# Editing a nanobody against a Ubiquitin Mut7-C domain-containing protein

The target is a Ubiquitin Mut7-C domain-containing protein from Rhodospirillales.

Target sequence: MNLTVKLFASFAQYLPPEAKKQTMSVDVDEGVRVGQVLLQCGVPLDECRLVIINGITHTNPAFSLEMELFPGDTLAVLPKVH

Starting nanobody, numbered sequentially along its chain: QVQLQESGGGLVQPGGSLRLSCTASESIDTLVSMGWYRQISGKERELVARIGLLLPGTDYSDSVKGRFTITRDNTKNTVYLQMNSLKRGDTAVYYCNAKKFGKSPLVDIWGQGTQVTVSS

Predicted complex (target, then binder):
């Protein structure tokens, strides 16, 4: 399945060179969860503050990492601030 | 391959306390989270409490907040649910759940369930 992944602030360092507007397209197996996608992107999970799925913000990373993703979903993540 | 062994259910009077235990067959350090869900007769299974094992955090349903406490003991591969101030409405089958990142999809593991009955 294909997902749109947005990596903001310091997480932009994990985007491929061709990425624009802090966005990349990711192709993953069906049934993968947020945490698995982020690990595939090289994002350090313990630095996640906000996870946004289809415009809905989740503020508890301990449980948002388990959330199921579906074809065409948009996943955005923001890092912790100081 | 991960198996969950639940214990601690039973019959208790209103206002009483029980402690549920769930022991994993592997180290809980390899798990994303563990928790309890319950099925009240005639209703769908609902979250009661969960604890993050990969990242710290706890989550409680509003109906149990302040009465139930979830804790972990890594040396015993066990998660506990302390249930205080039990009410008749807490009568249900309580299922332990564990989640683990697999090769592809998240692996969702369930215990066999343990009956909690609150009755005078």

Every structure and binding outcome here is a computer prediction, not a measurement.

## What does S33G + L55I do?

The modelled interaction gets weaker than that of the starting design, our template. In CDR1, glycine gives up serine's hydrogen bond to target E66, and the binder's neighboring V32 loses touch with E66 too. In CDR2, isoleucine keeps leucine's contacts with target P61, A62 and L65 but drops D46. Either loss could matter.

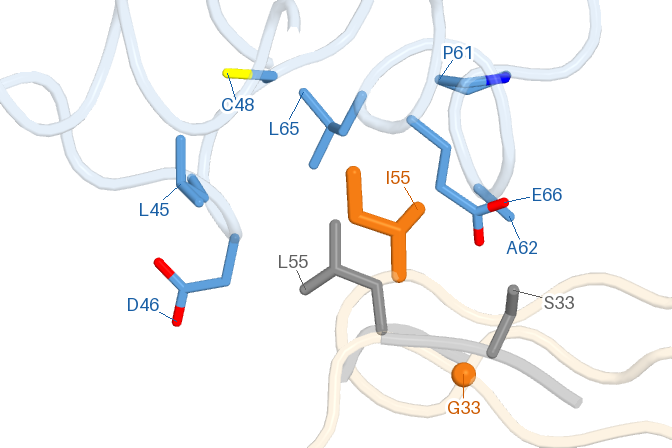
S33G + L55I near target D46, L65 and E66, with old side chains gray, new ones orange and target residues blue. Only one of the repeated predictions is pictured each time, with dashes for its possible hydrogen bonds; the discussion ignores those that don't recur across predictions.

## How does I51M + S104R fare?

This variant weakens the predicted interaction. CDR2 position 51 only grazes target F63, before and after. In CDR3, R104 trades several glancing contacts for a backbone hydrogen bond to target Q36. These contacts do not explain the decline.

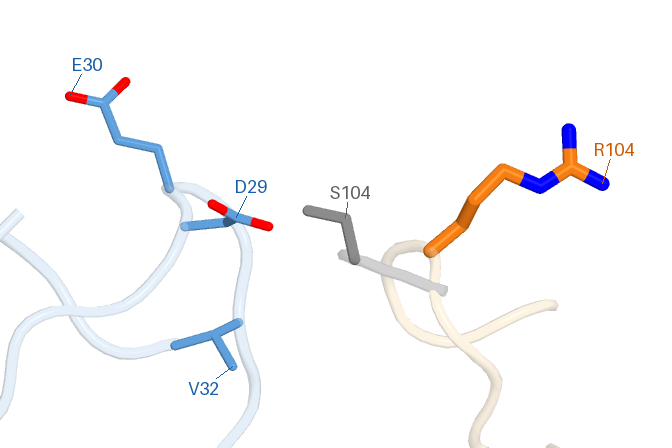
S104R beside target D29, E30 and V32.

## What happens with R50H + D59N?

The computed interaction becomes much weaker. In the template, both CDR2 residues rest against target F63, and R50 forms a salt bridge with target E66. Histidine is shorter and asparagine uncharged, which may unsettle this patch, but the variant has no reliable pose to inspect.

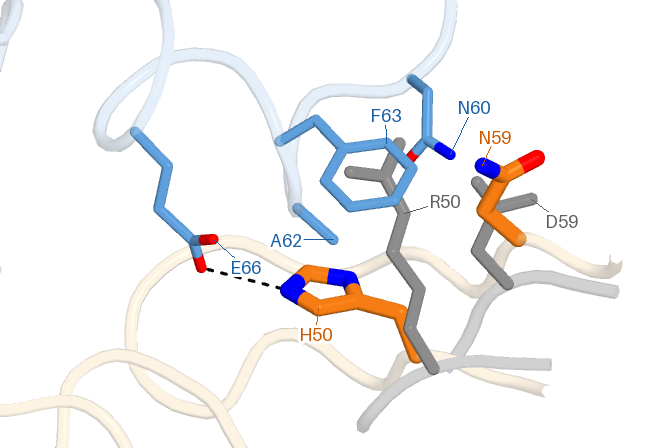
R50H + D59N near target F63 and E66.

## What comes of T58R + F101Q?

Predicted binding weakens sharply. CDR3's F101 lies against target G35, Q36, L39 and L65, and polar glutamine is probably a poor partner for those leucines. CDR2's T58 only skims target N60 and F63, though a long, charged arginine could cause trouble of its own.

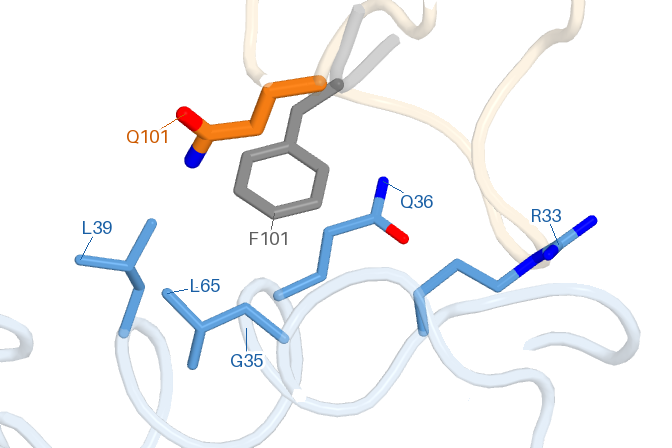
F101Q overlaid on the template's pose, near target Q36, L39 and L65.

## What about V32K + G52W + F101V?

The result is a far weaker modelled interaction, with no dependable pose. Valine is hydrophobic but lacks the reach of the binder's F101 ring. Tryptophan may crowd target A62 and F63, which CDR2's G52 brushes. Any attraction between the new K32 and target E66 fails to rescue the combination.

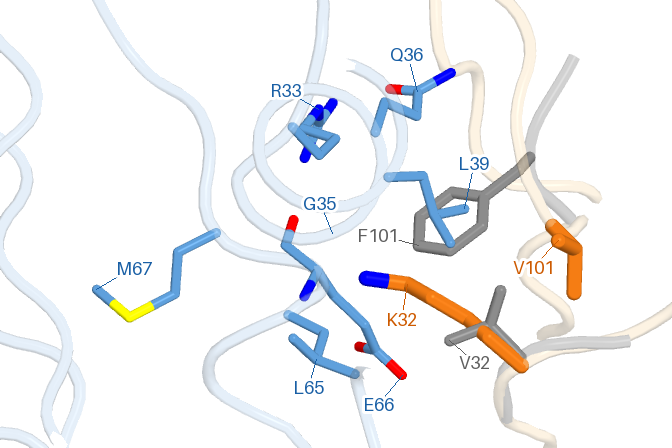
F101V + V32K overlaid on the template's pose, near target L39, L65 and E66.

## How does L54E + F101N compare?

It makes the predicted interaction much weaker. CDR2's L54 touches target L45, so glutamate would put a negative charge by a hydrophobic residue and its acidic neighbor, D46. Asparagine also removes the binder's aromatic ring at 101, leaving two plausible causes.

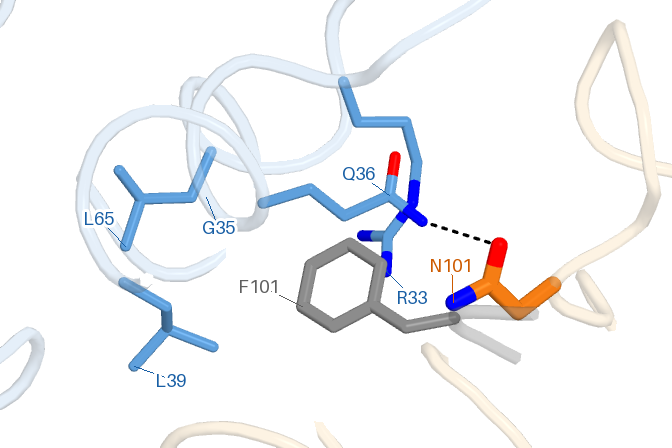
F101N with target G35, Q36, L39 and L65.

## What does S33W + L55D change?

Computed binding gets far weaker. Tryptophan replaces the small hydroxyl that bonds to target E66 with a bulky ring. Aspartate puts charge where leucine met target P61, A62 and L65, and may also be repelled by target D46.

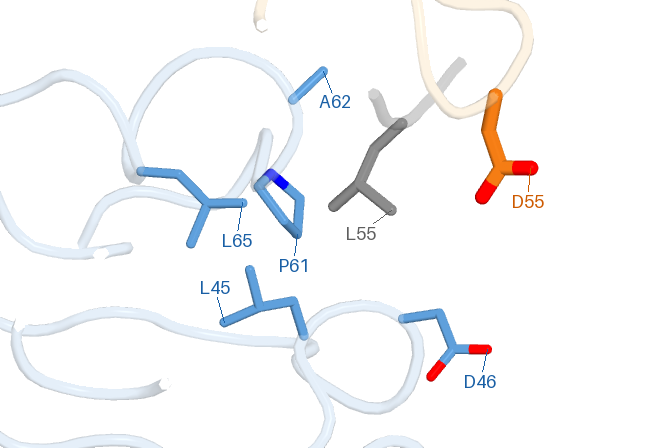
L55D overlaid on the template's pose, among target D46, P61, A62 and L65.

## Where does D59F + S104H lead?

It leads to a weaker modelled interaction. A ring at binder position 59 could in principle stack with target F63, while histidine enlarges a residue that only skirts target D29, E30, V32 and Q36. The pose is too uncertain to show what either does.

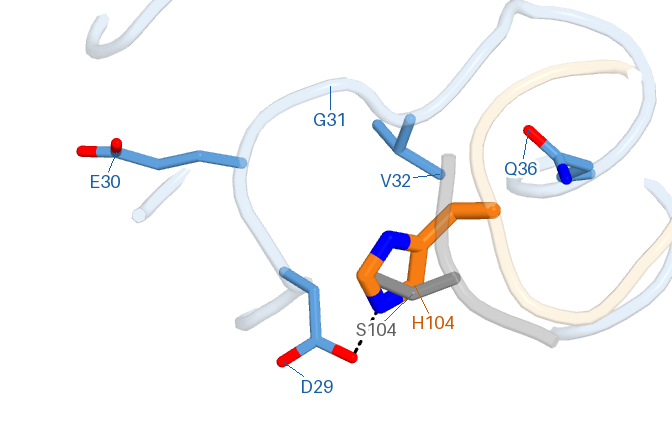
S104H near target D29, E30, V32 and Q36.

## What follows from I51L + G52N + G102D?

The predicted interaction weakens greatly. Alongside a conservative swap at 51, the binder loses two glycines: G52 beside target A62 and F63, and CDR3's G102, which makes a backbone hydrogen bond to target Q36. Larger residues may not fit these spots or allow the same loop shapes.

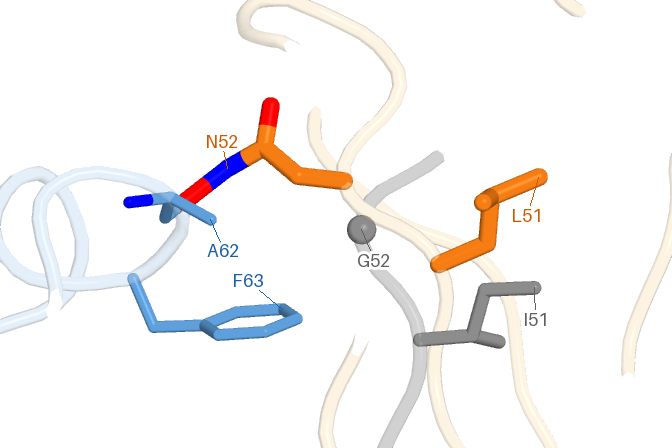
G52N + I51L beside target A62 and F63.

## How does G52S + L54K fare?

The modelled interaction gets stronger, and this variant becomes the template. Where glycine hardly made contact, S52 nestles against target A62 and F63 and hydrogen-bonds to the A62 backbone. K54 exchanges leucine's contact with target L45 for a salt bridge to D46 and packing against L65.

Both edits look useful: serine adds a bond with little bulk, and lysine offers a greasy stem with a charged tip. Neither is tested alone. Elsewhere, binder V32, S33 and L55 gain contacts with target L65, F63 and C48 respectively, while binder L55 leaves target P61 and binder K99 leaves target E66.

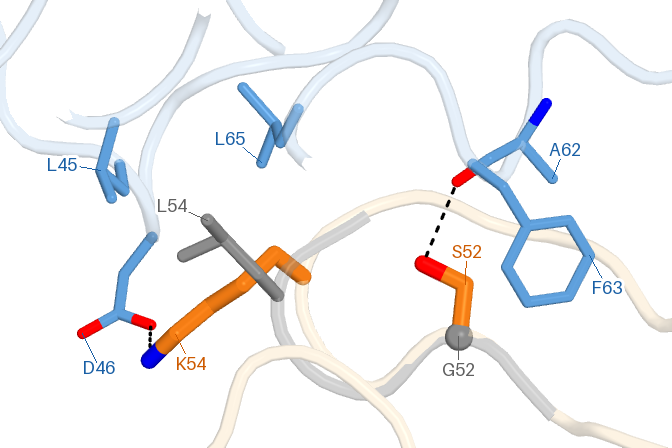
G52S + L54K near target D46, A62, F63 and L65, with the old binder overlaid on the new pose.

## What happens with K54R + L55P + F101Y?

Predicted binding is much weaker than the new template's. Arginine keeps the charge facing target D46, but proline constrains the backbone and removes a leucine that touches target C48, R49, A62 and L65. Tyrosine adds a hydroxyl where F101 meets target L45 and L65. Proline is the most drastic edit, though any could contribute.

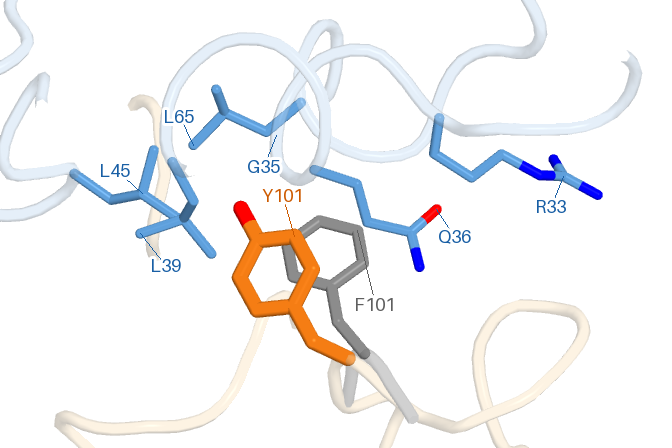
F101Y overlaid on the template's pose, near target Q36, L45 and L65.

## What does D59K + S104A do?

The computed interaction turns far weaker. K59 still touches target F63, and A104 remains peripheral. Binder L55, F101 and G102 gain contacts, but V32 and S33 lose theirs with target L65 and F63, and R50 loses its salt bridge to target E66. Reversing the charge at 59 may disturb its neighbors, although this mixed picture hardly explains so large a drop.

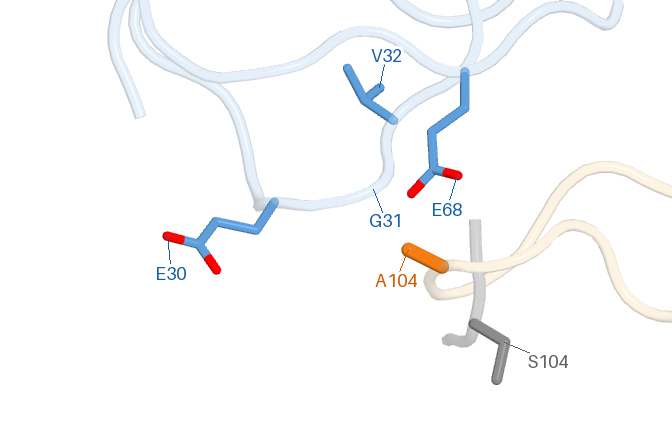
S104A near target E30, G31 and V32, with the old binder overlaid on the new pose.

## What about S52V + T58V?

Together they greatly weaken the modelled interaction. Valine at 52 has no hydroxyl to offer the backbone of target A62, and its branched shape may crowd the site. Binder T58 makes a backbone hydrogen bond to target N60 in this template, which a shifted loop could also break.

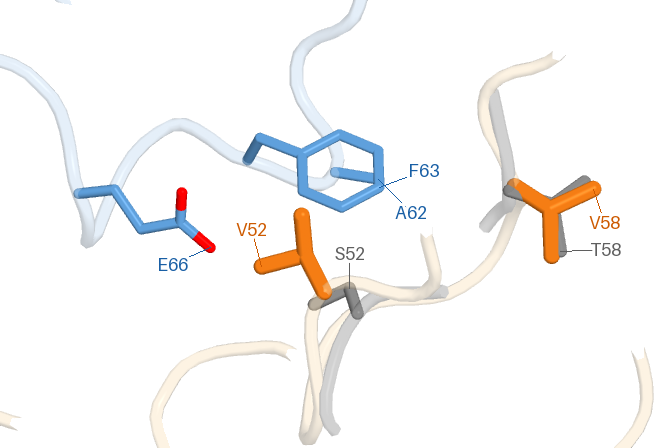
S52V + T58V overlaid on the template's pose, near target A62, F63 and E66.

## How does D59N + F101S compare?

Binding is predicted to be far weaker. Serine is too small to cover the surface that the binder's F101 spans, from target R33 and Q36 to L45 and L65. D59N again removes a charge beside target F63, so the two effects cannot be separated.

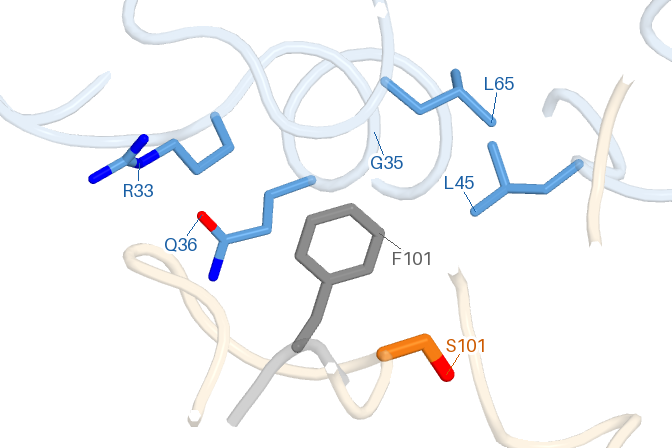
F101S overlaid on the template's pose, near target R33, Q36, L45 and L65.

## What comes of S52H + L55I?

A much weaker computed interaction results, and the pose is uncertain. Histidine probably needs more room than serine has against target A62 and F63. Isoleucine branches closer to the backbone than leucine and may fit less well along target C48, R49 and L65.

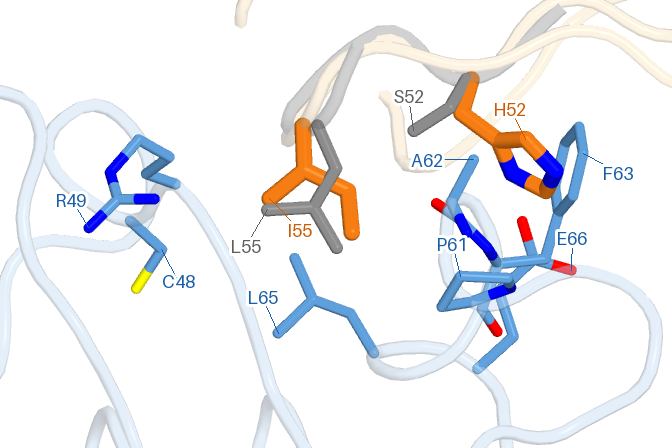
S52H + L55I overlaid on the template's pose, near target C48, A62, F63 and L65.

## What does I28S + R50K + P105N change?

The predicted interaction strengthens, and all three edits join the template. CDR1 position 28 has no lasting target contact before or after. K50 stays against target F63 but lacks arginine's salt bridge to E66. In CDR3, N105 only grazes target Q36, where proline had a backbone hydrogen bond as well as a contact with target G31. Binder V32 and L55 also let go of target L65.

The gain appears at an unedited residue: the binder's D29 now lies against target P44 and L45 and hydrogen-bonds to the L45 backbone. Perhaps serine next door lets CDR1 settle differently, but no variant isolates that edit.

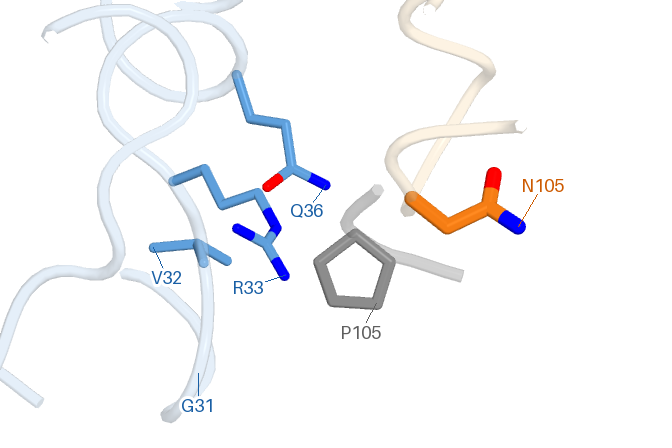
P105N near target G31, V32, R33 and Q36.

## Where does D29Y + V32K + K50L lead?

Modelled binding becomes far weaker. Tyrosine replaces the compact aspartate that hydrogen-bonds to the backbone of target L45 and D46. Lysine may be too long for valine's place against target E66, and leucine removes a charge and some reach beside target F63. No trustworthy pose distinguishes these possibilities.

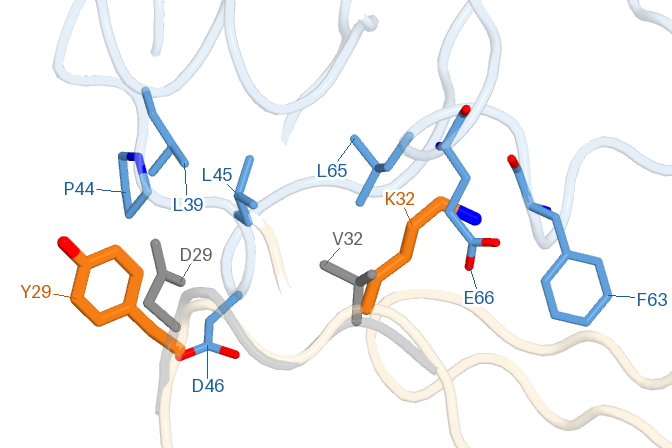
D29Y + V32K overlaid on the template's pose, near target P44, L45, D46 and E66.

## What follows from K54D + D59V?

The computed interaction weakens drastically. Aspartate cannot keep lysine's salt bridge to target D46 and would likely repel it, while offering less surface to target L45 and L65. Valine also removes the binder's acidic group beside target F63.

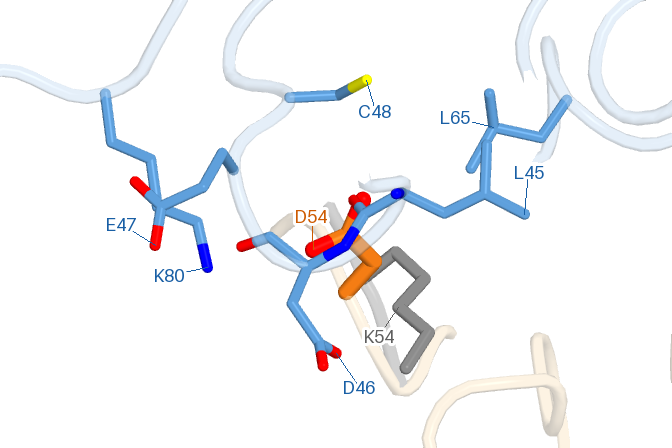
K54D overlaid on the template's pose, near target L45, D46 and L65.

## The best design: I28S + R50K + G52S + L54K + P105N

With these five edits, the modelled interaction is much stronger than at the start, and the interface is predicted with confidence.

Final sequence: QVQLQESGGGLVQPGGSLRLSCTASESSDTLVSMGWYRQISGKERELVAKISLKLPGTDYSDSVKGRFTITRDNTKNTVYLQMNSLKRGDTAVYYCNAKKFGKSNLVDIWGQGTQVTVSS

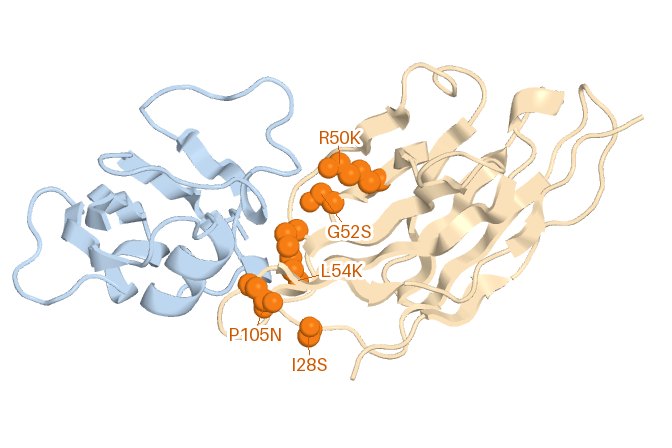
The final complex, with the target pale blue, the binder pale orange and side chains that differ from the start as orange spheres.

## What does this target want from a binder?

Because every variant combines edits, preferences at single positions are inferences.

In CDR3, the predictions favor phenylalanine at 101, spanning target R33, G35, Q36, L39, L45 and L65. Every variant replacing it fares far worse, even with tyrosine. Binder S104 adds a backbone hydrogen bond to target Q36, and L106 rests on target R33 and E66.

In CDR2, they favor a small hydrogen-bonding serine at 52 for target A62, lysine at 54 for target D46, and leucine at 55 for target C48, R49 and A62. Binder K50 and D59 both meet target F63. No variant replacing D59 improves, whereas the salt bridge from position 50 appears dispensable.

In CDR1, they favor compact residues: aspartate at 29 for the backbone of target L45 and D46, despite the like charge nearby, and valine at 32 and serine at 33 for target E66.

The predictions argue against bulky or branched residues at binder position 52, acidic ones at 54 or 55, and giving up the phenylalanine at 101.